# Shaping an antibody interface against MoaD

The molybdopterin synthase subunit MoaD from Rhodospirillales poses a problem of mixed chemistry. Its binding site combines an acidic stretch, a few hydrophobic side chains on strands, and a polar loop bearing an arginine. A binder must suit all three, because burying a polar group costs energy unless a new partner replaces the water it loses.

Target sequence: MARVSFTSHLRKVAPTEAVHIAAGNLGNALEPVFARYPKLRGYVVDEQNRLRKHVVIFLNGERLAAADWPSHLVDEDDEIHVLQALSGG

Starting antibody Fv: VH: EVKLEESGGGLVQPGGSMKLSCATSGFKLKHYYMDWVRQSPEKGLEWVAEIQPEKHGGATYYAESVKGRFTISRDDSKRRVYLQMNTLRAEDTGIYYCTGKLPYFNPLQYWGQGTLVTVSA VL: DVVMTQTPLSLPVSLGNQASISCRSSQSLLDSDGDTYLHWYLQKPGQSPKLLIYKVSDLDSGVPDRFSGSGSGTDFTLKISRVEAEDLGVYFCSQSLEHPLTFGSGTKLEIK

Predicted complex (target, then binder):
């Protein structure tokens, strides 16, 4: 399993603890999380499943390009962080 | 489950040598900066050494108090980090923690349980 | 080296009350990337330190919302809005802006 953590700034709609997700395409792996936290999806992606402008995903400490996010592969024990980028805007 | 487990501590005479090992599991070691931090009643928490991931150059850094005496190393394929300690002094006594951090986040995210090193005559 | 100074060194508090811990650094912890590299760790009795707050105000996963961090530059504060028994331990601030990484001397939170 990989792990995903959401910034504490999203706690009103997101899990407060790291959540285990399956290895595979990140978009597919996050679907059970979005299903369990239905308001979370709208804070992370738009209606066309593109990352919101101020949302950044890190994979093992490296920023993931926004265009790559749903198809990027995650492996066992990968560490994923979903943040809101406040400093650029 | 993330685990960092230090081993190799114990009692050693001044001037002696000791090698600490940190076994890791539940995370991909190759992405992590790995640090040793020690704790004593006299000095509190004291950073000792850091080794960067190979993909970031593999650089090592040492506290001035241990330069030339300690060597940090890693074996990502075996999921281990090491601290070779030579010419040990009484002031090196303490609990040694293996710790890990990711580049962007930069805090010491993961900590082991610690292994006690006692340097005494 | 960046010196980290914590006050108070001991903080007795009644359960349910607020606690506040100060940390000051000898130089600004603000980096050119716009982030401030000040972190808080909690060491509960008999345990190793654990990350609590990173980059001033971001709670680590699983850390309760009663914890908050604030500050900028050289002056930082950790607050616990309603202290619980599980919050007992020693709180350390730390900087990771530059080597050597340095820590405050700790603040021991005690129930009175």
């Amino acid at each position: 399993m990989a792990r995903v953590s959401f910034t504490s700034h999203l706690r009103k709609v997101a899990p407060t603890e790291a959540v285990h997700i399956a290895a595979g395409n990140l978009g597919n792996a996050l679907e059970p999380v979005f299903a369990r936290y239905p308001k979370l999806r709208g804070y992370v992606v738009d209606e066309q499943n593109r990352l919101r402008k101020h949302v950044v995903i890190f994979l093992n400490g490296e920023r993931l390009a926004a265009a790559d996010w749903p198809s990027h592969l995650v492996d066992e024990d990968d560490e994923i962080h979903v943040l809101q980028a406040l400093s650029g805007g | 489950e993330v685990k960092l487990e230090e081993s190799g501590g114990g009692l050693v005479q001044p001037g002696g040598s000791m090698k600490l090992s940190c076994a890791t599991s539940g995370f991909k070691l190759k992405h992590y900066y790995m640090d040793w931090v020690r704790q004593s009643p006299e000095k509190g928490l004291e950073w000792v050494a850091e080794i960067q991931p190979e993909k970031h150059g593999g650089a090592t850094y040492y506290a001035e108090s241990v330069k030339g005496r300690f060597t940090i190393s890693r074996d990502d394929s075996k999921r281990r980090v090491y601290l070779q300690m030579n010419t040990l002094r009484a002031e090196d006594t303490g609990i040694y923690y293996c710790t890990g951090k990711l580049p962007y986040f930069n805090p010491l995210q993961y900590w082991g349980q610690g292994t006690l090193v006692t340097v005494s005559a | 080296d960046v010196v980290m100074t914590q006050t108070p060194l001991s903080l007795p508090v009644s359960l349910g009350n607020q606690a506040s811990i100060s940390c000051r650094s000898s130089q600004s912890l603000l980096d050119s990337d716009g982030d401030t590299y000040l972190h808080w760790y909690l060491q509960k009795p008999g345990q190793s330190p654990k990350l609590l707050i990173y980059k001033v105000s971001d709670l680590d996963s699983g850390v309760p919302d009663r914890f908050s961090g604030s500050g900028s530059g050289t002056d930082f504060t950790l607050k616990i809005s309603r202290v619980e028994a599980e919050d007992l331990g020693v709180y350390f601030c730390s900087q990771s802006l530059e080597h050597p990484l340095t820590f405050g001397s700790g603040t021991k939170l005690e129930i009175k």

HC and LC denote the binder's heavy and light chains, numbered sequentially along each chain; residues without either label belong to the target. All structures and binding changes here were computed by a model, and none was measured. Each design was compared with the best so far, called the working design.

## HC Y104F

HC Tyr104, in CDR-H3, had no steady target contact, and Y104F removed its hydroxyl. With this change, predicted binding stayed about the same. The phenylalanine only grazed Gly61, and HC Lys28 stopped packing against Asp78. The hydroxyl apparently contributed little, and the starting design was retained.

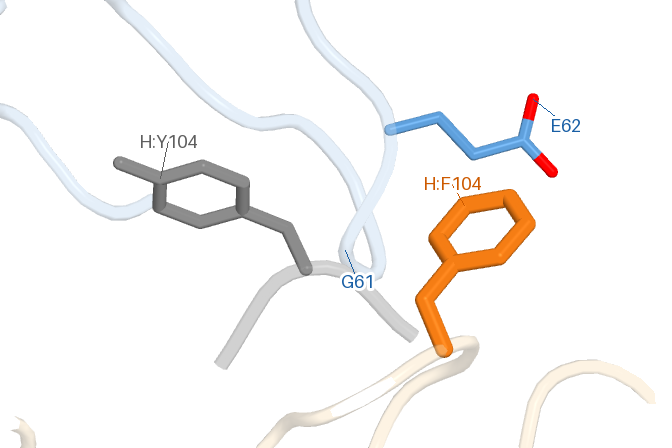
HC Y104F near Gly61 and Glu62, with the old binder laid onto the new pose, the old side chain gray, the new one orange and target residues blue. Dashes in these pictures mark polar contacts in a single prediction; the text goes by what most predictions agree on, which may be fewer bonds.

## HC K28I

HC Lys28, in CDR-H1, formed salt bridges with Asp75 and Asp78 and packed against Asp77 and Asp78. The model predicted that isoleucine would weaken the interface greatly, and it could not place the binder reliably. A hydrocarbon side chain offers carboxylates neither charge nor hydrogen bonds, which probably explains the loss. The change was discarded.

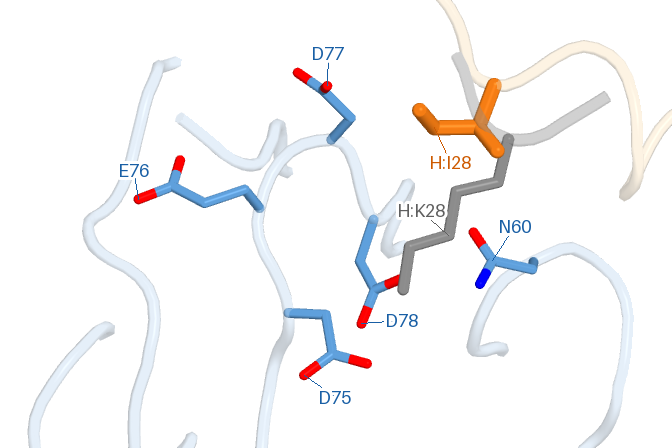
HC K28I with Asn60 and the stretch from Asp75 to Asp78.

## HC P103E

HC Pro103, in CDR-H3, rested against Gly61. The glutamate variant came out as likely to bind far more loosely, with no dependable binding geometry, and was dropped. Losing proline's rigidity may have unsettled the loop, and the added negative charge may have been repelled by nearby Glu62.

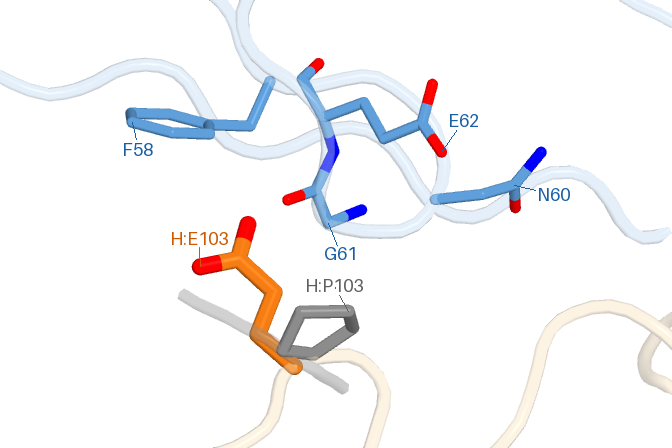
HC P103E near Phe58, Asn60, Gly61 and Glu62, with the variant laid onto the earlier design's pose.

## HC F27I

HC Phe27, in CDR-H1, only brushed Arg3 and Asp77. Replacing it with isoleucine made the binder stickier in the model, and this became the working design. Isoleucine made the same faint contacts, but HC Arg79 gained a salt bridge with Asp77, and HC Tyr110 packed against Glu79. The smaller side chain may have helped indirectly, by letting its surroundings settle against the target.

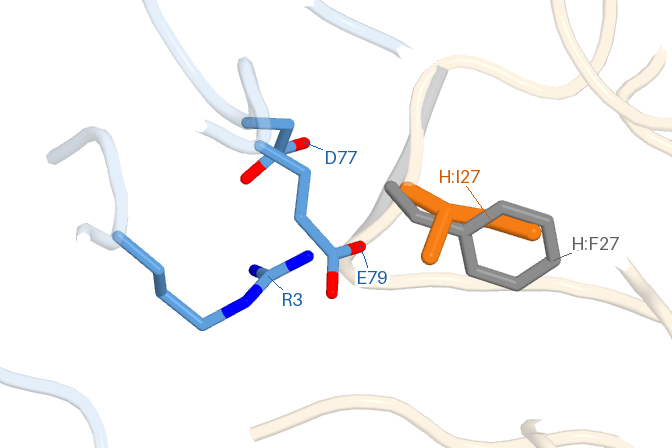
HC F27I with Arg3, Asp77 and Glu79.

## HC K28N, HC P107D and LC D58E

HC Lys28 was salt-bridged to Asp75 and Asp78, HC Pro107 in CDR-H3 had no steady contact, and LC Asp58 in CDR-L2 hydrogen-bonded to His9. Together, the three changes reinforced the predicted interaction, and all were carried forward.

HC Asn28 hydrogen-bonded to Asp78 and paired backbone to backbone with Asp77. LC Glu58 bonded to the backbone of Ser8, while HC Asp107 stayed clear of the target. Elsewhere, LC Ser61 gained packing on Ala18, and HC Leu102 left Gly61. No single change can be credited, but set beside K28I, the result suggests that HC position 28 needed polarity more than charge.

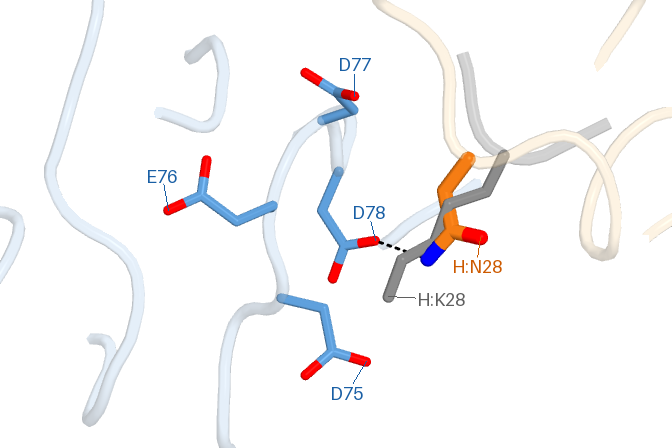
HC K28N beside Asp75, Glu76, Asp77 and Asp78.

## HC L102E, HC F105D and LC Y54K

In CDR-H3, HC Leu102 packed against Asn60 and Glu79, and HC Phe105 against Phe58, Gly61, His81 and Leu83. Framework residue LC Tyr54 grazed Thr7 and His81. When all three became charged, predicted binding fell steeply, and the changes were rejected. No reliable complex emerged. Placing carboxylates beside Glu79 and the hydrophobic patch was plausibly costly, though the effects cannot be separated.

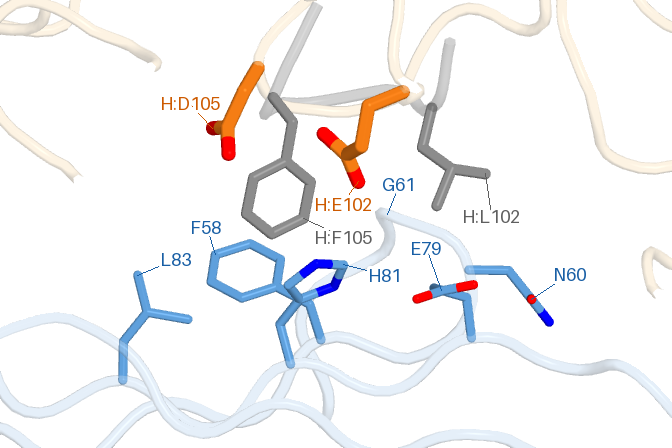
HC F105D and HC L102E near Phe58, Asn60, Gly61, Glu79, His81 and Leu83, with the variant laid onto the earlier design's pose.

## LC Y37N

LC Tyr37, in CDR-L1, made no steady target contact. According to the model, asparagine strengthened the interface, so it joined the working design. It made no steady contact either, although the backbone of LC Leu59 gained a hydrogen bond to Ser8 and LC Ser61 left Ala18. These shifts do not clearly explain the gain, which was presumably indirect.

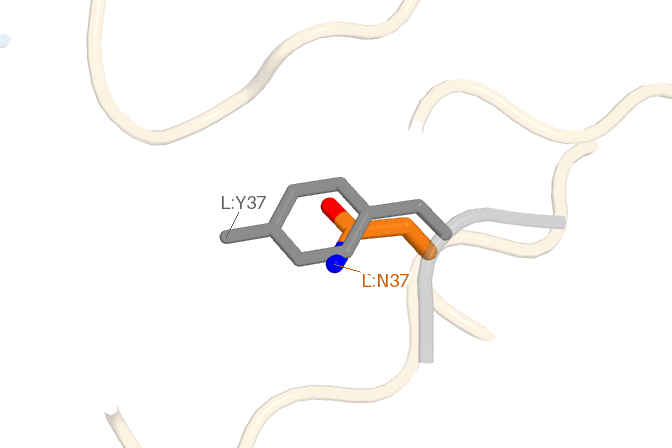
LC Y37N, with no target residue close enough to be drawn.

## HC L102H

HC Leu102 lay against Asn60 and Glu79. The histidine variant was predicted to bind far more loosely and was set aside. Histidine merely skimmed Gly61 and His81, HC Phe105 lost contact with Gly61, and HC His56 lost its hydrogen bond to Glu62. New contacts from HC Gln109 to Glu79 and LC Ser61 to Ala18 did not compensate. Leucine's nonpolar shape seemed to fit where a flat, polar ring did not.

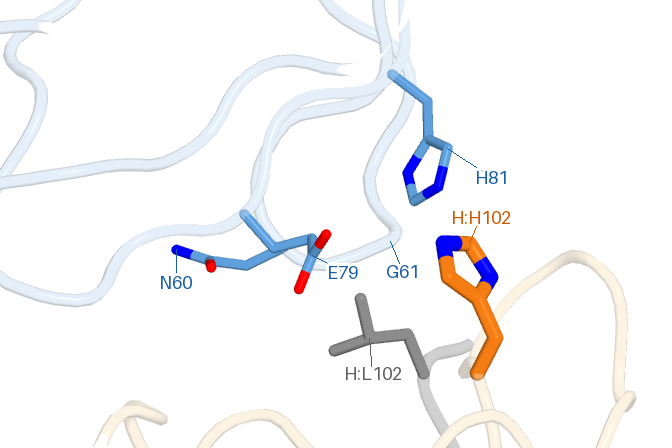
HC L102H with Asn60, Gly61, Glu79 and His81.

## LC L59I

LC Leu59, in CDR-L2, packed against Ser8 and Arg11 and hydrogen-bonded to Ser8 through its backbone. Isoleucine left the binder about as sticky in the model. All these contacts survived, suggesting that either aliphatic shape could serve. The working design kept leucine.

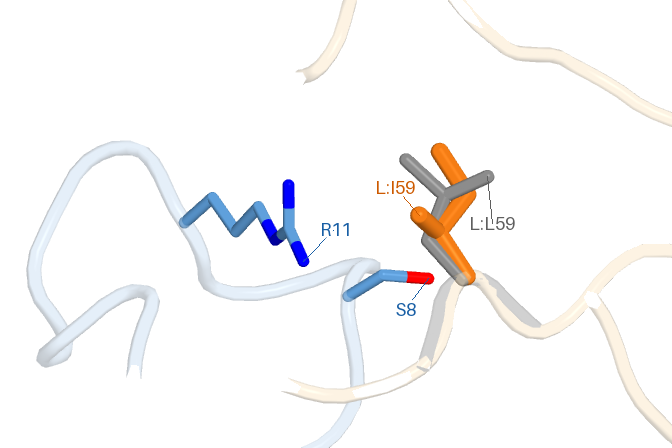
LC L59I with Ser8 and Arg11.

## HC I27F, HC N28K and HC H31F

This design reversed two earlier changes and added a third, all in CDR-H1. HC Ile27 had brushed Arg3 and Asp77, HC Asn28 had touched Asp77 and bonded to Asp78, and HC His31 had both packed against and hydrogen-bonded to Asn60. The combination badly undermined the predicted interaction and was not kept.

HC Lys28 recovered its salt bridges, and HC Phe27 remained peripheral. HC Phe31 still packed against Asn60 but could not hydrogen-bond to it. At Glu62, a salt bridge from HC Lys55 replaced the bond from HC His56. Losing the Asn60 bond and undoing F27I may both have mattered; added salt bridges did not guarantee a better prediction.

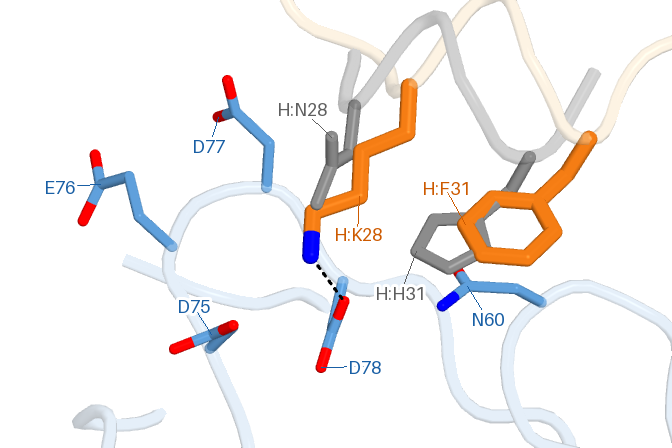
HC N28K and HC H31F with Asn60 and the stretch from Asp75 to Asp78.

## LC D60W

LC Asp60, in CDR-L2, hydrogen-bonded to Arg11 through its backbone. With tryptophan there, predicted binding held roughly steady, and the working design stood. The backbone bond persisted, which probably explains why so different a side chain was tolerated. HC Tyr110 gained a hydrogen bond to Arg3, while LC Ser61 lost one to Ser5.

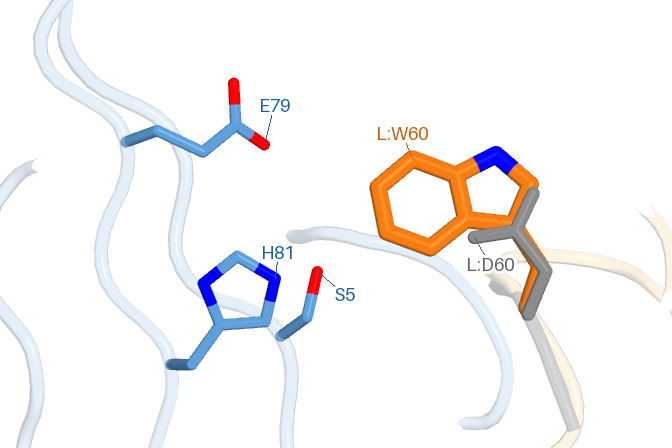
LC D60W with Ser5, Glu79 and His81.

## HC P103T, LC Y54A and LC E58I

HC Pro103 rested on Gly61, LC Tyr54 grazed His81 and Leu83, and LC Glu58 hydrogen-bonded to Thr7 and Ser8 while packing against Thr7. The model predicted a much weaker interface after these changes, and none was adopted.

HC Thr103 only brushed Gly61 and Glu62, LC Ala54 made no steady contact, and LC Ile58 kept the packing without the hydrogen bonds. LC Leu59 also lost its hold on Ser8. Despite HC gains at Gly61 and Asp77, loosening the grip on this polar loop probably hurt, as may losing the proline.

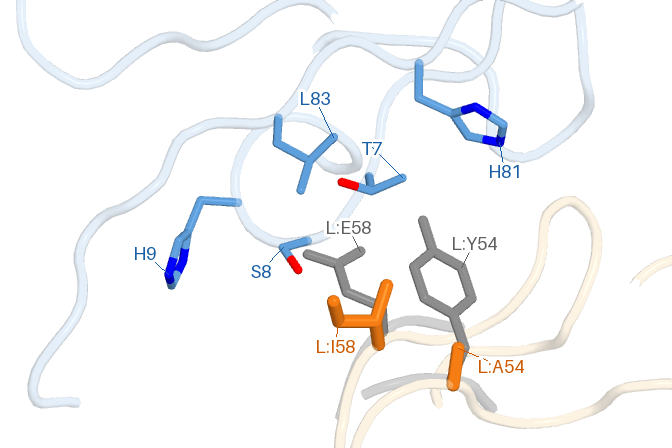
LC E58I and LC Y54A with Thr7, Ser8, His9, His81 and Leu83.

## HC Q109M

HC Gln109, in CDR-H3, lightly touched Glu79 and His81. The methionine variant was predicted to be on par with the working design and was not adopted. Its contacts were equally faint, though LC Ser61 gained packing on Ala18. Polarity seemed to matter little at this edge.

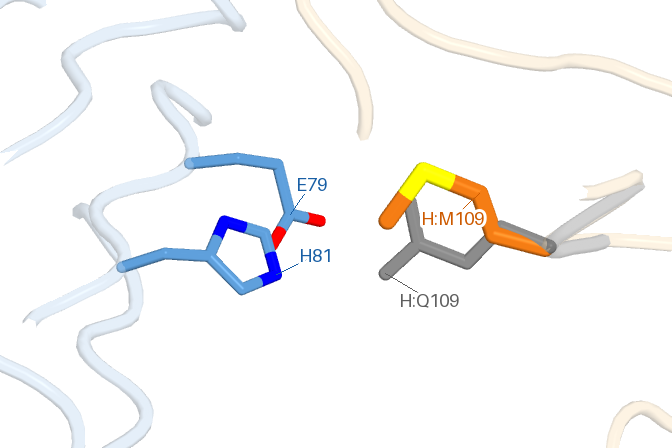
HC Q109M with Glu79 and His81.

## HC F105Q

HC Phe105 spanned Phe58, Gly61, His81 and Leu83. Glutamine made the binder neither clearly more nor less sticky in the model, so phenylalanine stayed. Glutamine packed against and hydrogen-bonded to His81, while HC Tyr104 took up packing on Gly61 and Leu83 and a backbone bond with Gly61. The neighboring ring apparently compensated for the missing one.

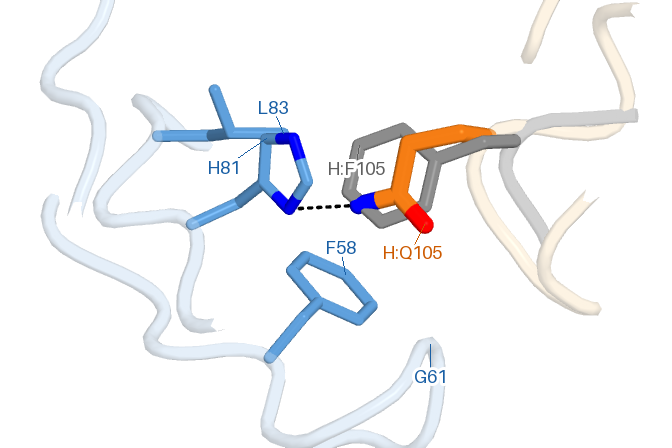
HC F105Q with Phe58, Gly61, His81 and Leu83.

## HC Y104F revisited

By now, HC Tyr104 packed against Phe58. Removing its hydroxyl left the predicted interaction essentially undisturbed, and the change was not kept. Phenylalanine preserved the packing, and LC Ser61 gained contact with Ala18. The ring alone seemed sufficient.

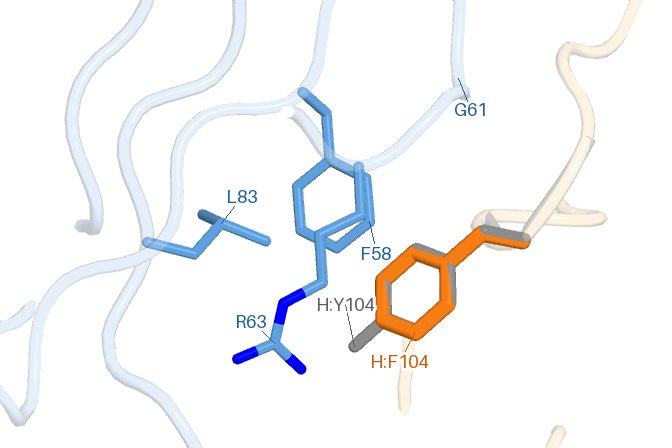
HC Y104F with Phe58, Gly61, Arg63 and Leu83.

## What this target wants from a binder

The best design carried HC F27I, HC K28N, HC P107D, LC Y37N and LC D58E. It was predicted to bind far better than the start, with a confidently modelled interface.

Its sequence: VH: EVKLEESGGGLVQPGGSMKLSCATSGINLKHYYMDWVRQSPEKGLEWVAEIQPEKHGGATYYAESVKGRFTISRDDSKRRVYLQMNTLRAEDTGIYYCTGKLPYFNDLQYWGQGTLVTVSA VL: DVVMTQTPLSLPVSLGNQASISCRSSQSLLDSDGDTNLHWYLQKPGQSPKLLIYKVSELDSGVPDRFSGSGSGTDFTLKISRVEAEDLGVYFCSQSLEHPLTFGSGTKLEIK

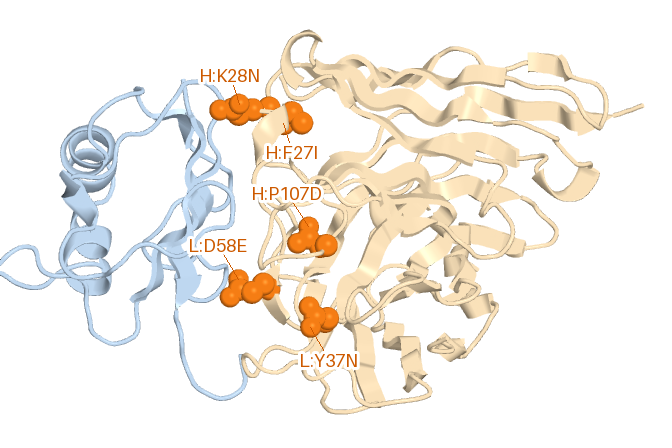
The whole final complex, with the target pale blue, the binder pale orange and the side chains that differ from the start as orange spheres.

At the acidic stretch, the predictions favored a polar hydrogen-bonding residue at HC position 28, with isoleucine rather than phenylalanine beside it at 27. In the best design, HC His31, HC His56 and HC Tyr110 supplied hydrogen bonds to Asn60, Glu62 and Glu79, respectively.

Around Gly61, the predictions favored keeping HC Leu102 and HC Pro103. An aromatic ring suited HC position 104, and HC Phe105 covered the hydrophobic patch, although glutamine could substitute with the neighboring ring in place.

The loop from Thr7 to Arg11 was held by LC Glu58, an aliphatic residue at LC position 59, backbone bonds from LC positions 59, 60 and 63, and a salt bridge from LC Asp65. Smaller side chains away from the contact, as with LC Asn37, could also help predicted binding.

The predictions argued against a hydrophobic residue at HC position 28, histidine at HC position 102 and glutamate at HC position 103. Less certainly, since the evidence came from combined changes, they disfavored acids at HC positions 102 and 105, replacing LC Tyr54, and removing the hydrogen-bonding groups of HC His31 and LC Glu58.